# Designing an antibody against a head-tail adaptor protein

The target is a head-tail adaptor protein from a Planctomycetaceae bacterium. Its site combines a helical face, carrying D11, L14, I15, D18 and W19, with strands bearing E21, Q53 and R54.

Target sequence: MGTVWEMSRTDRDLIFADWGEEIVLRVVTQSYDPETMTAENDTEDHDITALVQRLPVQTAAGTGGAFLKRELQVIVRNEDVPTGEVRLTQRILFEEREYEICKTEKSEDGLVTRMECREI

Starting antibody Fv: VH: EVQLVQSGGGLVKPGGSLRLSCAASGITAYNVLMSWVRQAPGKGLEWVSVIKNSRIIRYADSVKGRFTISRDNSKNTLYLQMNSLRAEDTAVYYCARSEDFFVFGFHLAYWGQGTLVTVSS VL: DIQMTQSPSSLSASVGDRVTITCRASQSVSGFLNWYQQKPGKAPKLLIYAASNLHSGVPSRFSGSGSETEFTLTISSLHPDDFATYYCQQLYFNGIITFGQGTKVEIK

All structures and binding changes here are a computational model's predictions, not observations. Numbering runs sequentially along each chain, without an antibody numbering scheme. Each design is made from, and compared with, the best so far, called the parent.

## Heavy-chain L33Q and F101V

Heavy-chain L33 packs against target W19, while F101 grazes target Q73 and R114. What are L33Q and F101V likely to do to binding?

Likely diminish it greatly. No reliable pose emerges. Polar glutamine may suit the tryptophan ring poorly, though either swap could be responsible.

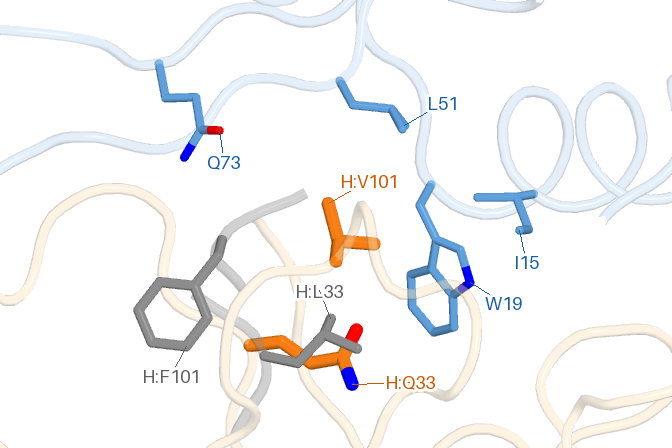
Heavy-chain L33Q and F101V are overlaid on the parent's pose near target W19 and Q73, with old side chains gray, new ones orange and target residues blue. These views use one predicted model apiece and draw its polar contacts as dashes; only those that persist from model to model count as bonds in the text.

## Heavy-chain R58K and light-chain F93S

Heavy-chain R58 brushes target D18, and light-chain F93 rests on target L14. In short, what is the expected effect of R58K with F93S?

They are expected to enhance binding, and both pass into the new parent. S93 still packs on L14, so a large ring seems unnecessary there, while K58 makes no lasting contact. The contacts do not explain the gain.

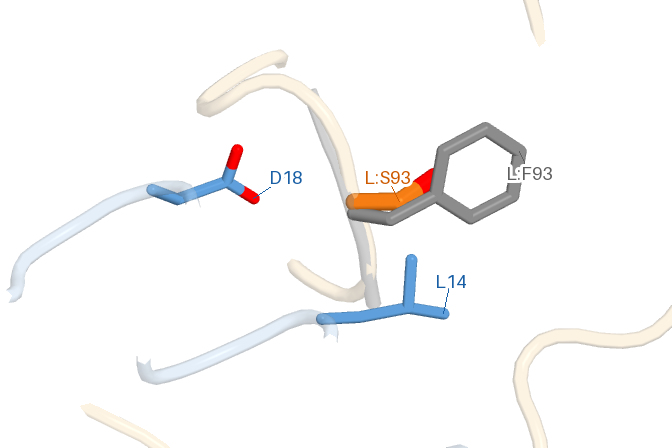
Light-chain F93S is shown beside target L14 and D18.

## Heavy-chain N53K and light-chain N94F

Heavy-chain N53 hydrogen-bonds to target E21, and the backbone of light-chain N94 bonds to target D18. How do N53K and N94F change predicted binding?

They erode it severely, leaving no dependable pose. Lysine complements glutamate in charge but may be too long here, and phenylalanine could disturb the light-chain loop.

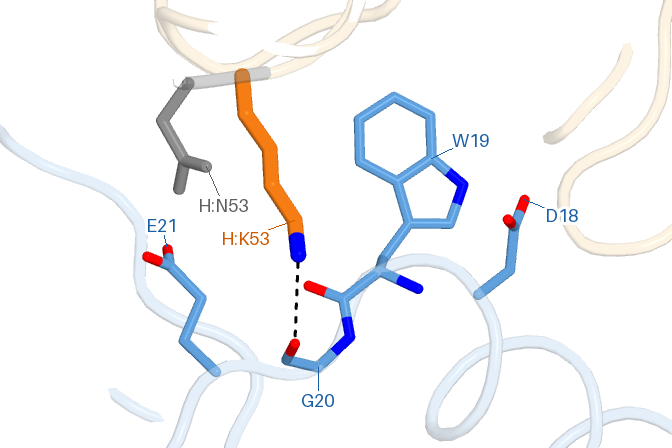
Heavy-chain N53K is shown near target W19 and E21.

## Light-chain S93T and G95S

Light-chain S93 lies against target L14, and G95 bonds through its backbone to target D18. What affinity change is expected from S93T with G95S?

A decrease. Both contacts survive, and S95 adds packing on target W19. The cost may lie in loop shape, since glycine allows backbone angles that serine disfavors.

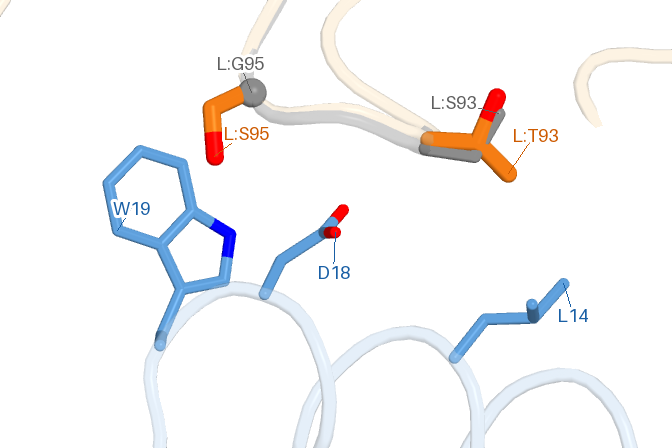
Light-chain S93T and G95S are shown with target L14, D18 and W19.

## Heavy-chain A29F, Y30E and V103P

Heavy-chain A29 and Y30 skim target R54, with Y30 also near target L55 and P56. V103 has no stable contact. Is the A29F, Y30E and V103P design affinity-enhancing, affinity-reducing or neutral?

Affinity-enhancing, by prediction, so all three swaps join the parent. E30 forms salt bridges with target R54 and R70, despite the like charge of target E95 nearby. Heavy-chain G26 and I27 gain backbone bonds to target T59, and T28 packs on R54, although packing is lost at heavy-chain K52 and light-chain S93.

Charge pairing and a better-seated CDR-H1 loop plausibly explain the gain. F29 and P103 make no regular contact but may shape their loops, so no single swap earns the credit.

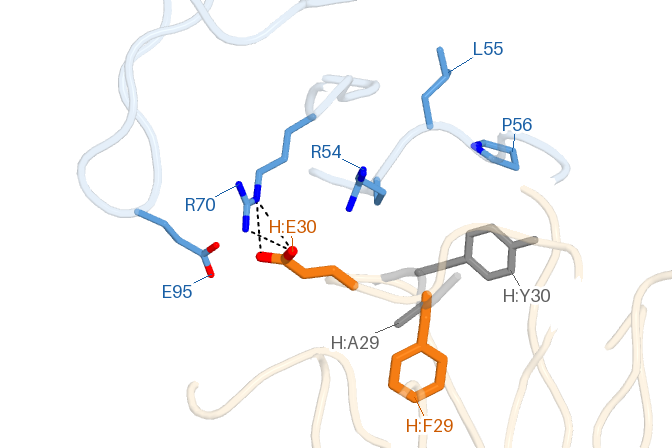
Heavy-chain A29F and Y30E are shown near target R54, R70 and E95.

## Heavy-chain T28I and S54E

Heavy-chain T28 packs on target R54 and V57 and hydrogen-bonds to the target backbone at L55 and V57. S54 has no consistent contact. What are T28I and S54E likely to do?

Likely weaken binding. I28 keeps only the R54 packing, E54 finds no partner, and the pose shifts, losing the bonds to target T59. Threonine's hydroxyl, which isoleucine lacks, probably helps secure this loop.

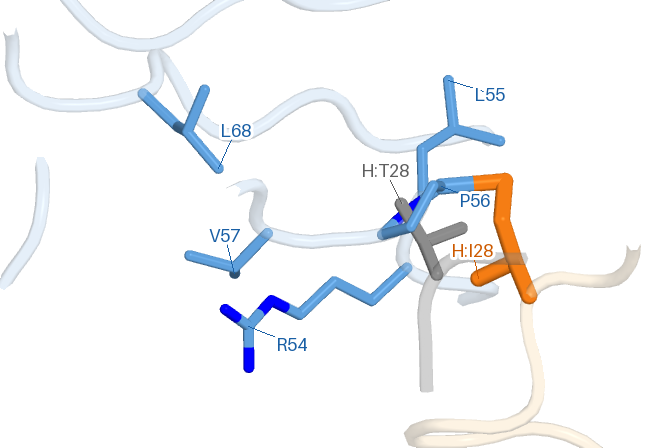
Heavy-chain T28I is shown with target R54, L55 and V57.

## Heavy-chain I57A and light-chain F32W

Heavy-chain I57 makes no persistent contact, while light-chain F32 packs against target D11. Briefly, what effect is expected from I57A with F32W?

They are expected to diminish binding sharply, and no convincing pose is found. Alanine might remove support within CDR-H2, or tryptophan might crowd the target helix.

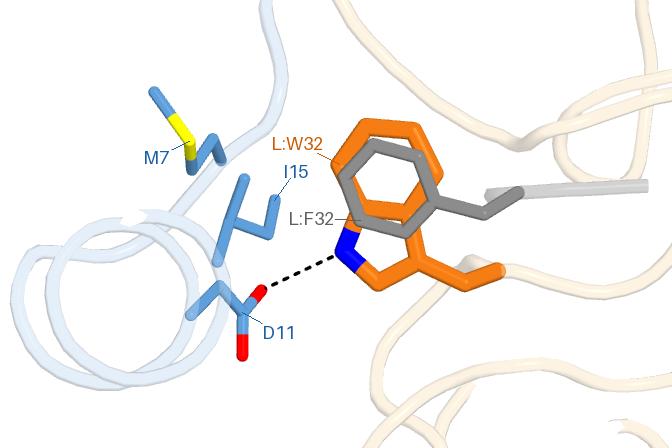
Light-chain F32W is shown near target M7, D11 and I15.

## Heavy-chain N31D and light-chain F32W

Heavy-chain N31 bonds to target E95 and, backbone to backbone, to target R54. Light-chain F32 sits on target D11. How do N31D and F32W alter modelled binding?

They erode it. D31 forms a salt bridge with R54 but approaches the negative target E21, while W32 packs on target I15. The pose shifts and the bonds to target T59 vanish. Repulsion may outweigh the new bridge.

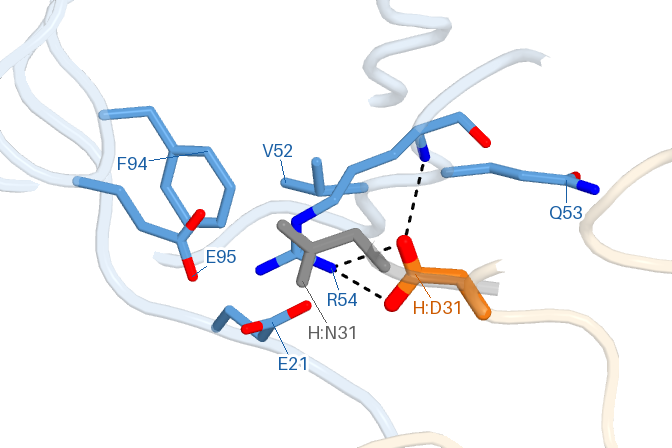
Heavy-chain N31D is shown among target E21, R54 and E95.

## Heavy-chain N31D and F101E

Heavy-chain N31 bonds to target R54 and E95, and F101 just reaches target Q53. What is the expected affinity change for N31D with F101E?

A decrease. D31 pairs with R54 but sits near the like-charged E95, and E101 holds no contact. The pose again moves, losing the bonds to target T59. Asparagine can donate a hydrogen bond to E95 and aspartate cannot, which may matter.

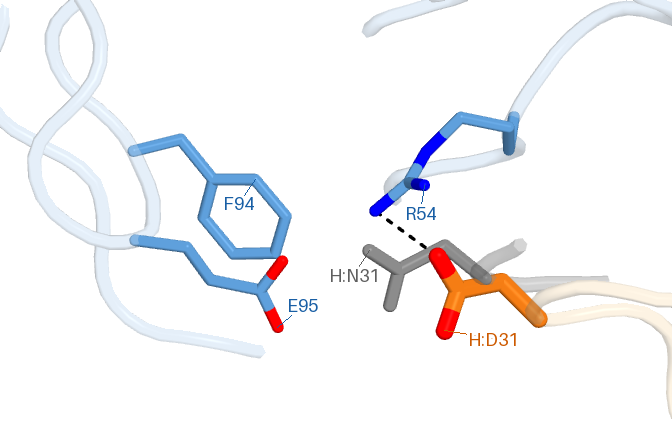
Heavy-chain N31D is shown with target R54, F94 and E95.

## Heavy-chain F101Y and light-chain S93R

Heavy-chain F101 grazes target Q53, and light-chain S93 now only brushes target D18. How would you classify the design with F101Y and S93R?

As affinity-reducing, in the model. Both new side chains make only glancing contacts, and R93 forms no salt bridge with D18. Heavy-chain G26 loses its bond to target T59, and R55 its packing on target E95, with no evident gain to compensate.

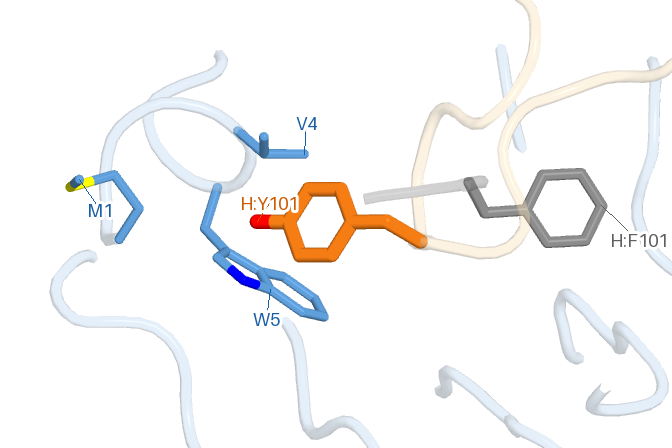
Heavy-chain F101Y is shown with target M1, V4 and W5, the parent overlaid on the new pose.

## Heavy-chain R55K and F104W

Heavy-chain R55 forms salt bridges with target E21 and E95, while F104 nestles against target M7, I15 and I75. What are R55K and F104W likely to do to binding?

Likely diminish it. K55 holds neither bridge. W104 keeps M7 and I15 and trades I75 for target L51 and V112, while CDR-H1 loses backbone bonds. Arginine's broad charged tip probably spans two glutamates better than lysine's does.

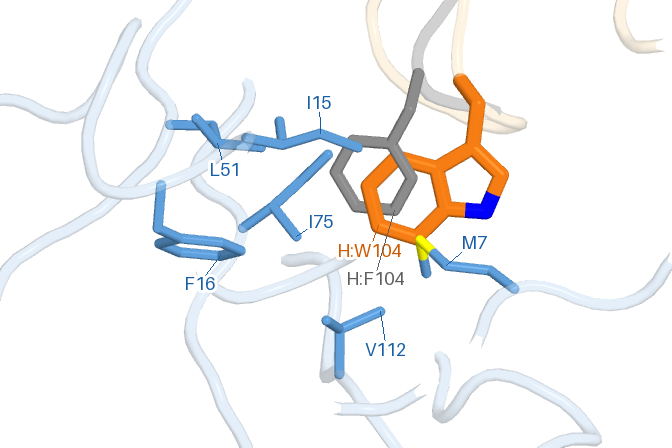
Heavy-chain F104W is shown among target M7, I15, L51, I75 and V112.

## Light-chain G31K, F32W and G95S

Light-chain G31 has no regular partner, F32 packs on target D11, and G95 bonds to target D18. What effect should we expect from G31K, F32W and G95S?

Binding is expected to weaken. K31 bonds to the backbone of target E6, W32 packs on target M7 and bonds to D11, and S95 adds target W19. Yet the heavy-chain bonds to target T59 disappear, suggesting that added bulk on one side unseats the other.

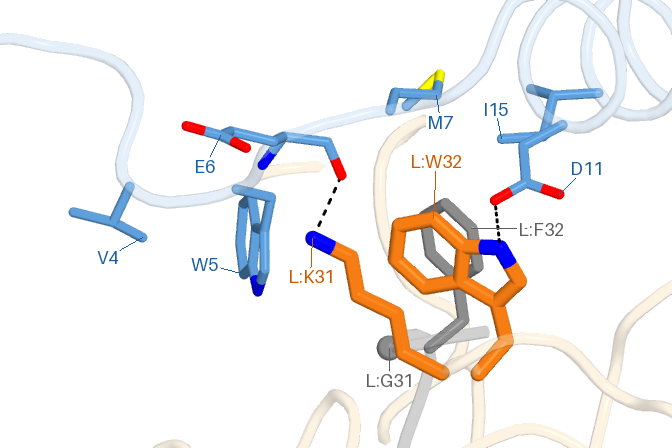
Light-chain G31K and F32W are shown near target E6, M7 and D11.

## Heavy-chain N31D with light-chain F32W and H55Q

Heavy-chain N31 bonds to target R54 and E95, light-chain F32 meets target D11, and light-chain H55 has no steady partner. How do N31D, F32W and H55Q change computed binding?

They erode it. D31 bridges to target R70 but lies near E95, W32 covers target W5, M7 and I15, and Q55 stays unengaged. Heavy-chain T28 loses contacts with target R54 and L55. Aspartate again meets a like charge, a plausible cost, though it is never tested alone.

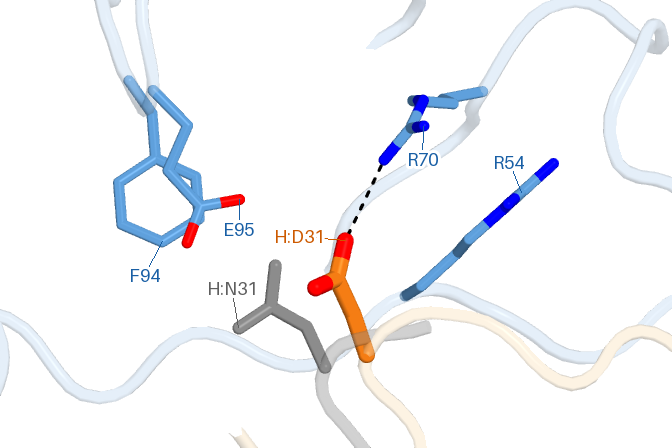
Heavy-chain N31D is shown beside target R54, R70 and E95.

## Heavy-chain F101I and light-chain F32N

Heavy-chain F101 skims target Q53, and light-chain F32 leans on target D11. What affinity change is expected for F101I with F32N?

A large decrease. I101 only grazes target Q73, N32 loses contact, and light-chain Y92 gives up its bond and packing with D11. The F32 ring may help position Y92.

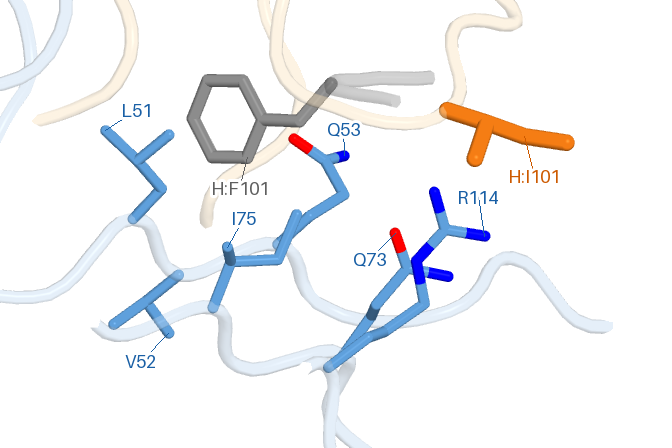
Heavy-chain F101I is shown near target Q53 and Q73.

## Heavy-chain V32Y and light-chain A51I

Heavy-chain V32 lightly touches target R54, and light-chain A51 has no lasting contact. Where does the V32Y and A51I design fall: enhancing, reducing or neutral?

It is predicted to be strongly affinity-reducing, with no trustworthy pose. Both swaps enlarge small residues and may crowd their loops.

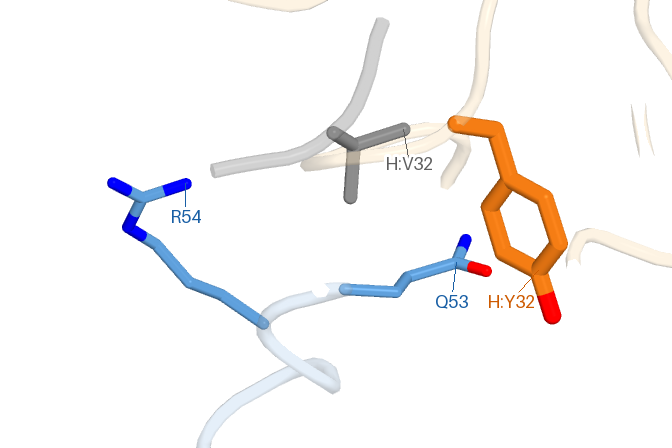
Heavy-chain V32Y is shown beside target Q53 and R54.

## Heavy-chain D100S with light-chain A50M and S93Y

All three old residues make only faint contact: heavy-chain D100 with target Q53 and Q73, light-chain A50 with target V4 and W5, and light-chain S93 with target D18. What are D100S, A50M and S93Y likely to do?

Likely diminish binding greatly. S100 keeps the same faint contacts, M50 packs on W5, and Y93 packs on target L14. These contacts leave the drop unexplained.

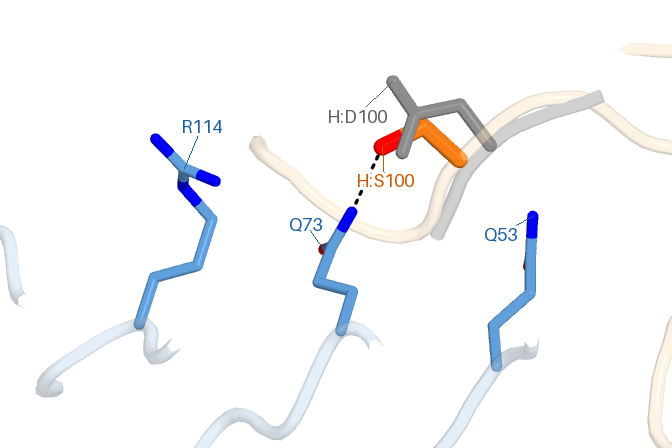
Heavy-chain D100S is shown with target Q53, Q73 and R114.

## Light-chain G31A and G95E

Light-chain G31 has no stable contact, while G95 bonds through its backbone to target D18. In brief, what is expected of G31A with G95E?

They are expected to diminish binding. Neither new residue engages the target, light-chain N94 loses its bond to D18, and light-chain L91 leaves target W19. As with serine, replacing G95 may strain the loop, and glutamate could also repel D18.

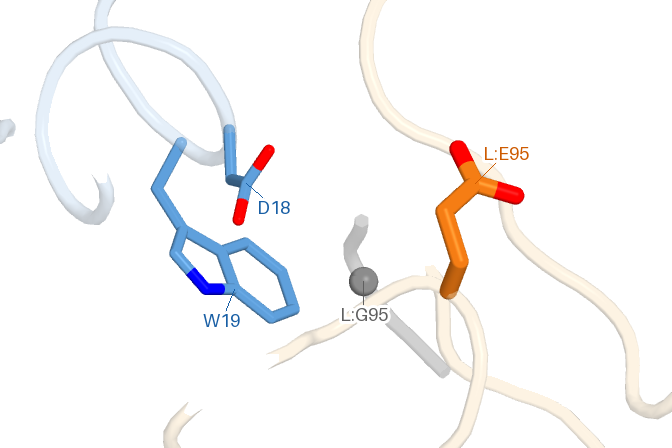
Light-chain G95E is shown near target D18 and W19.

## What this target wants from a binder

The best design carries heavy-chain A29F, Y30E, R58K and V103P with light-chain F93S. It is predicted to bind far better than the start, with a confidently modelled interface.

Final sequence: VH: EVQLVQSGGGLVKPGGSLRLSCAASGITFENVLMSWVRQAPGKGLEWVSVIKNSRIIKYADSVKGRFTISRDNSKNTLYLQMNSLRAEDTAVYYCARSEDFFPFGFHLAYWGQGTLVTVSS VL: DIQMTQSPSSLSASVGDRVTITCRASQSVSGFLNWYQQKPGKAPKLLIYAASNLHSGVPSRFSGSGSETEFTLTISSLHPDDFATYYCQQLYSNGIITFGQGTKVEIK

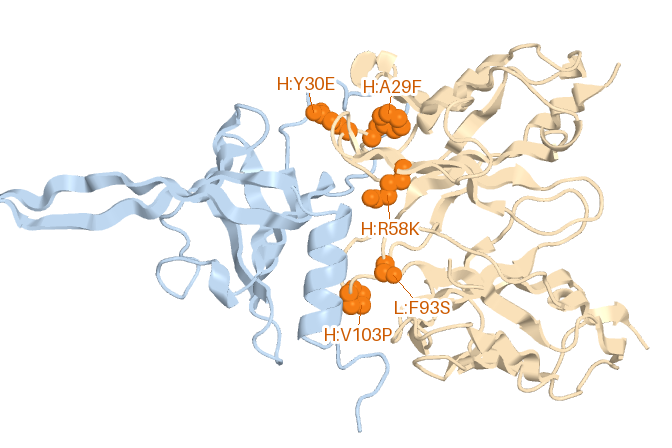
The whole final complex shows the target in pale blue and the antibody in pale orange, with side chains changed from the start as orange spheres.

The predictions favor a CDR-H1 that hydrogen-bonds along target R54 to T59, with threonine at heavy-chain 28. They favor glutamate at heavy-chain 30 for target R54 and R70, but neutral asparagine at 31. Target E21 and E95 are met by heavy-chain R55, with K52 and N53 also holding E21.

On the helical face, the models place heavy-chain L33, V50, I56 and K58 and light-chain L91 around target W19, and heavy-chain F104 against target M7, I15 and I75. They favor light-chain F32 and Y92 at target D11, a small residue at light-chain 93, and the N94 and G95 backbone facing target D18.

The predictions discourage extra negative charge beside target glutamates, replacing light-chain G95, and added packing that costs CDR-H1 its backbone bonds. Since every design combines swaps, each single-position preference remains an inference.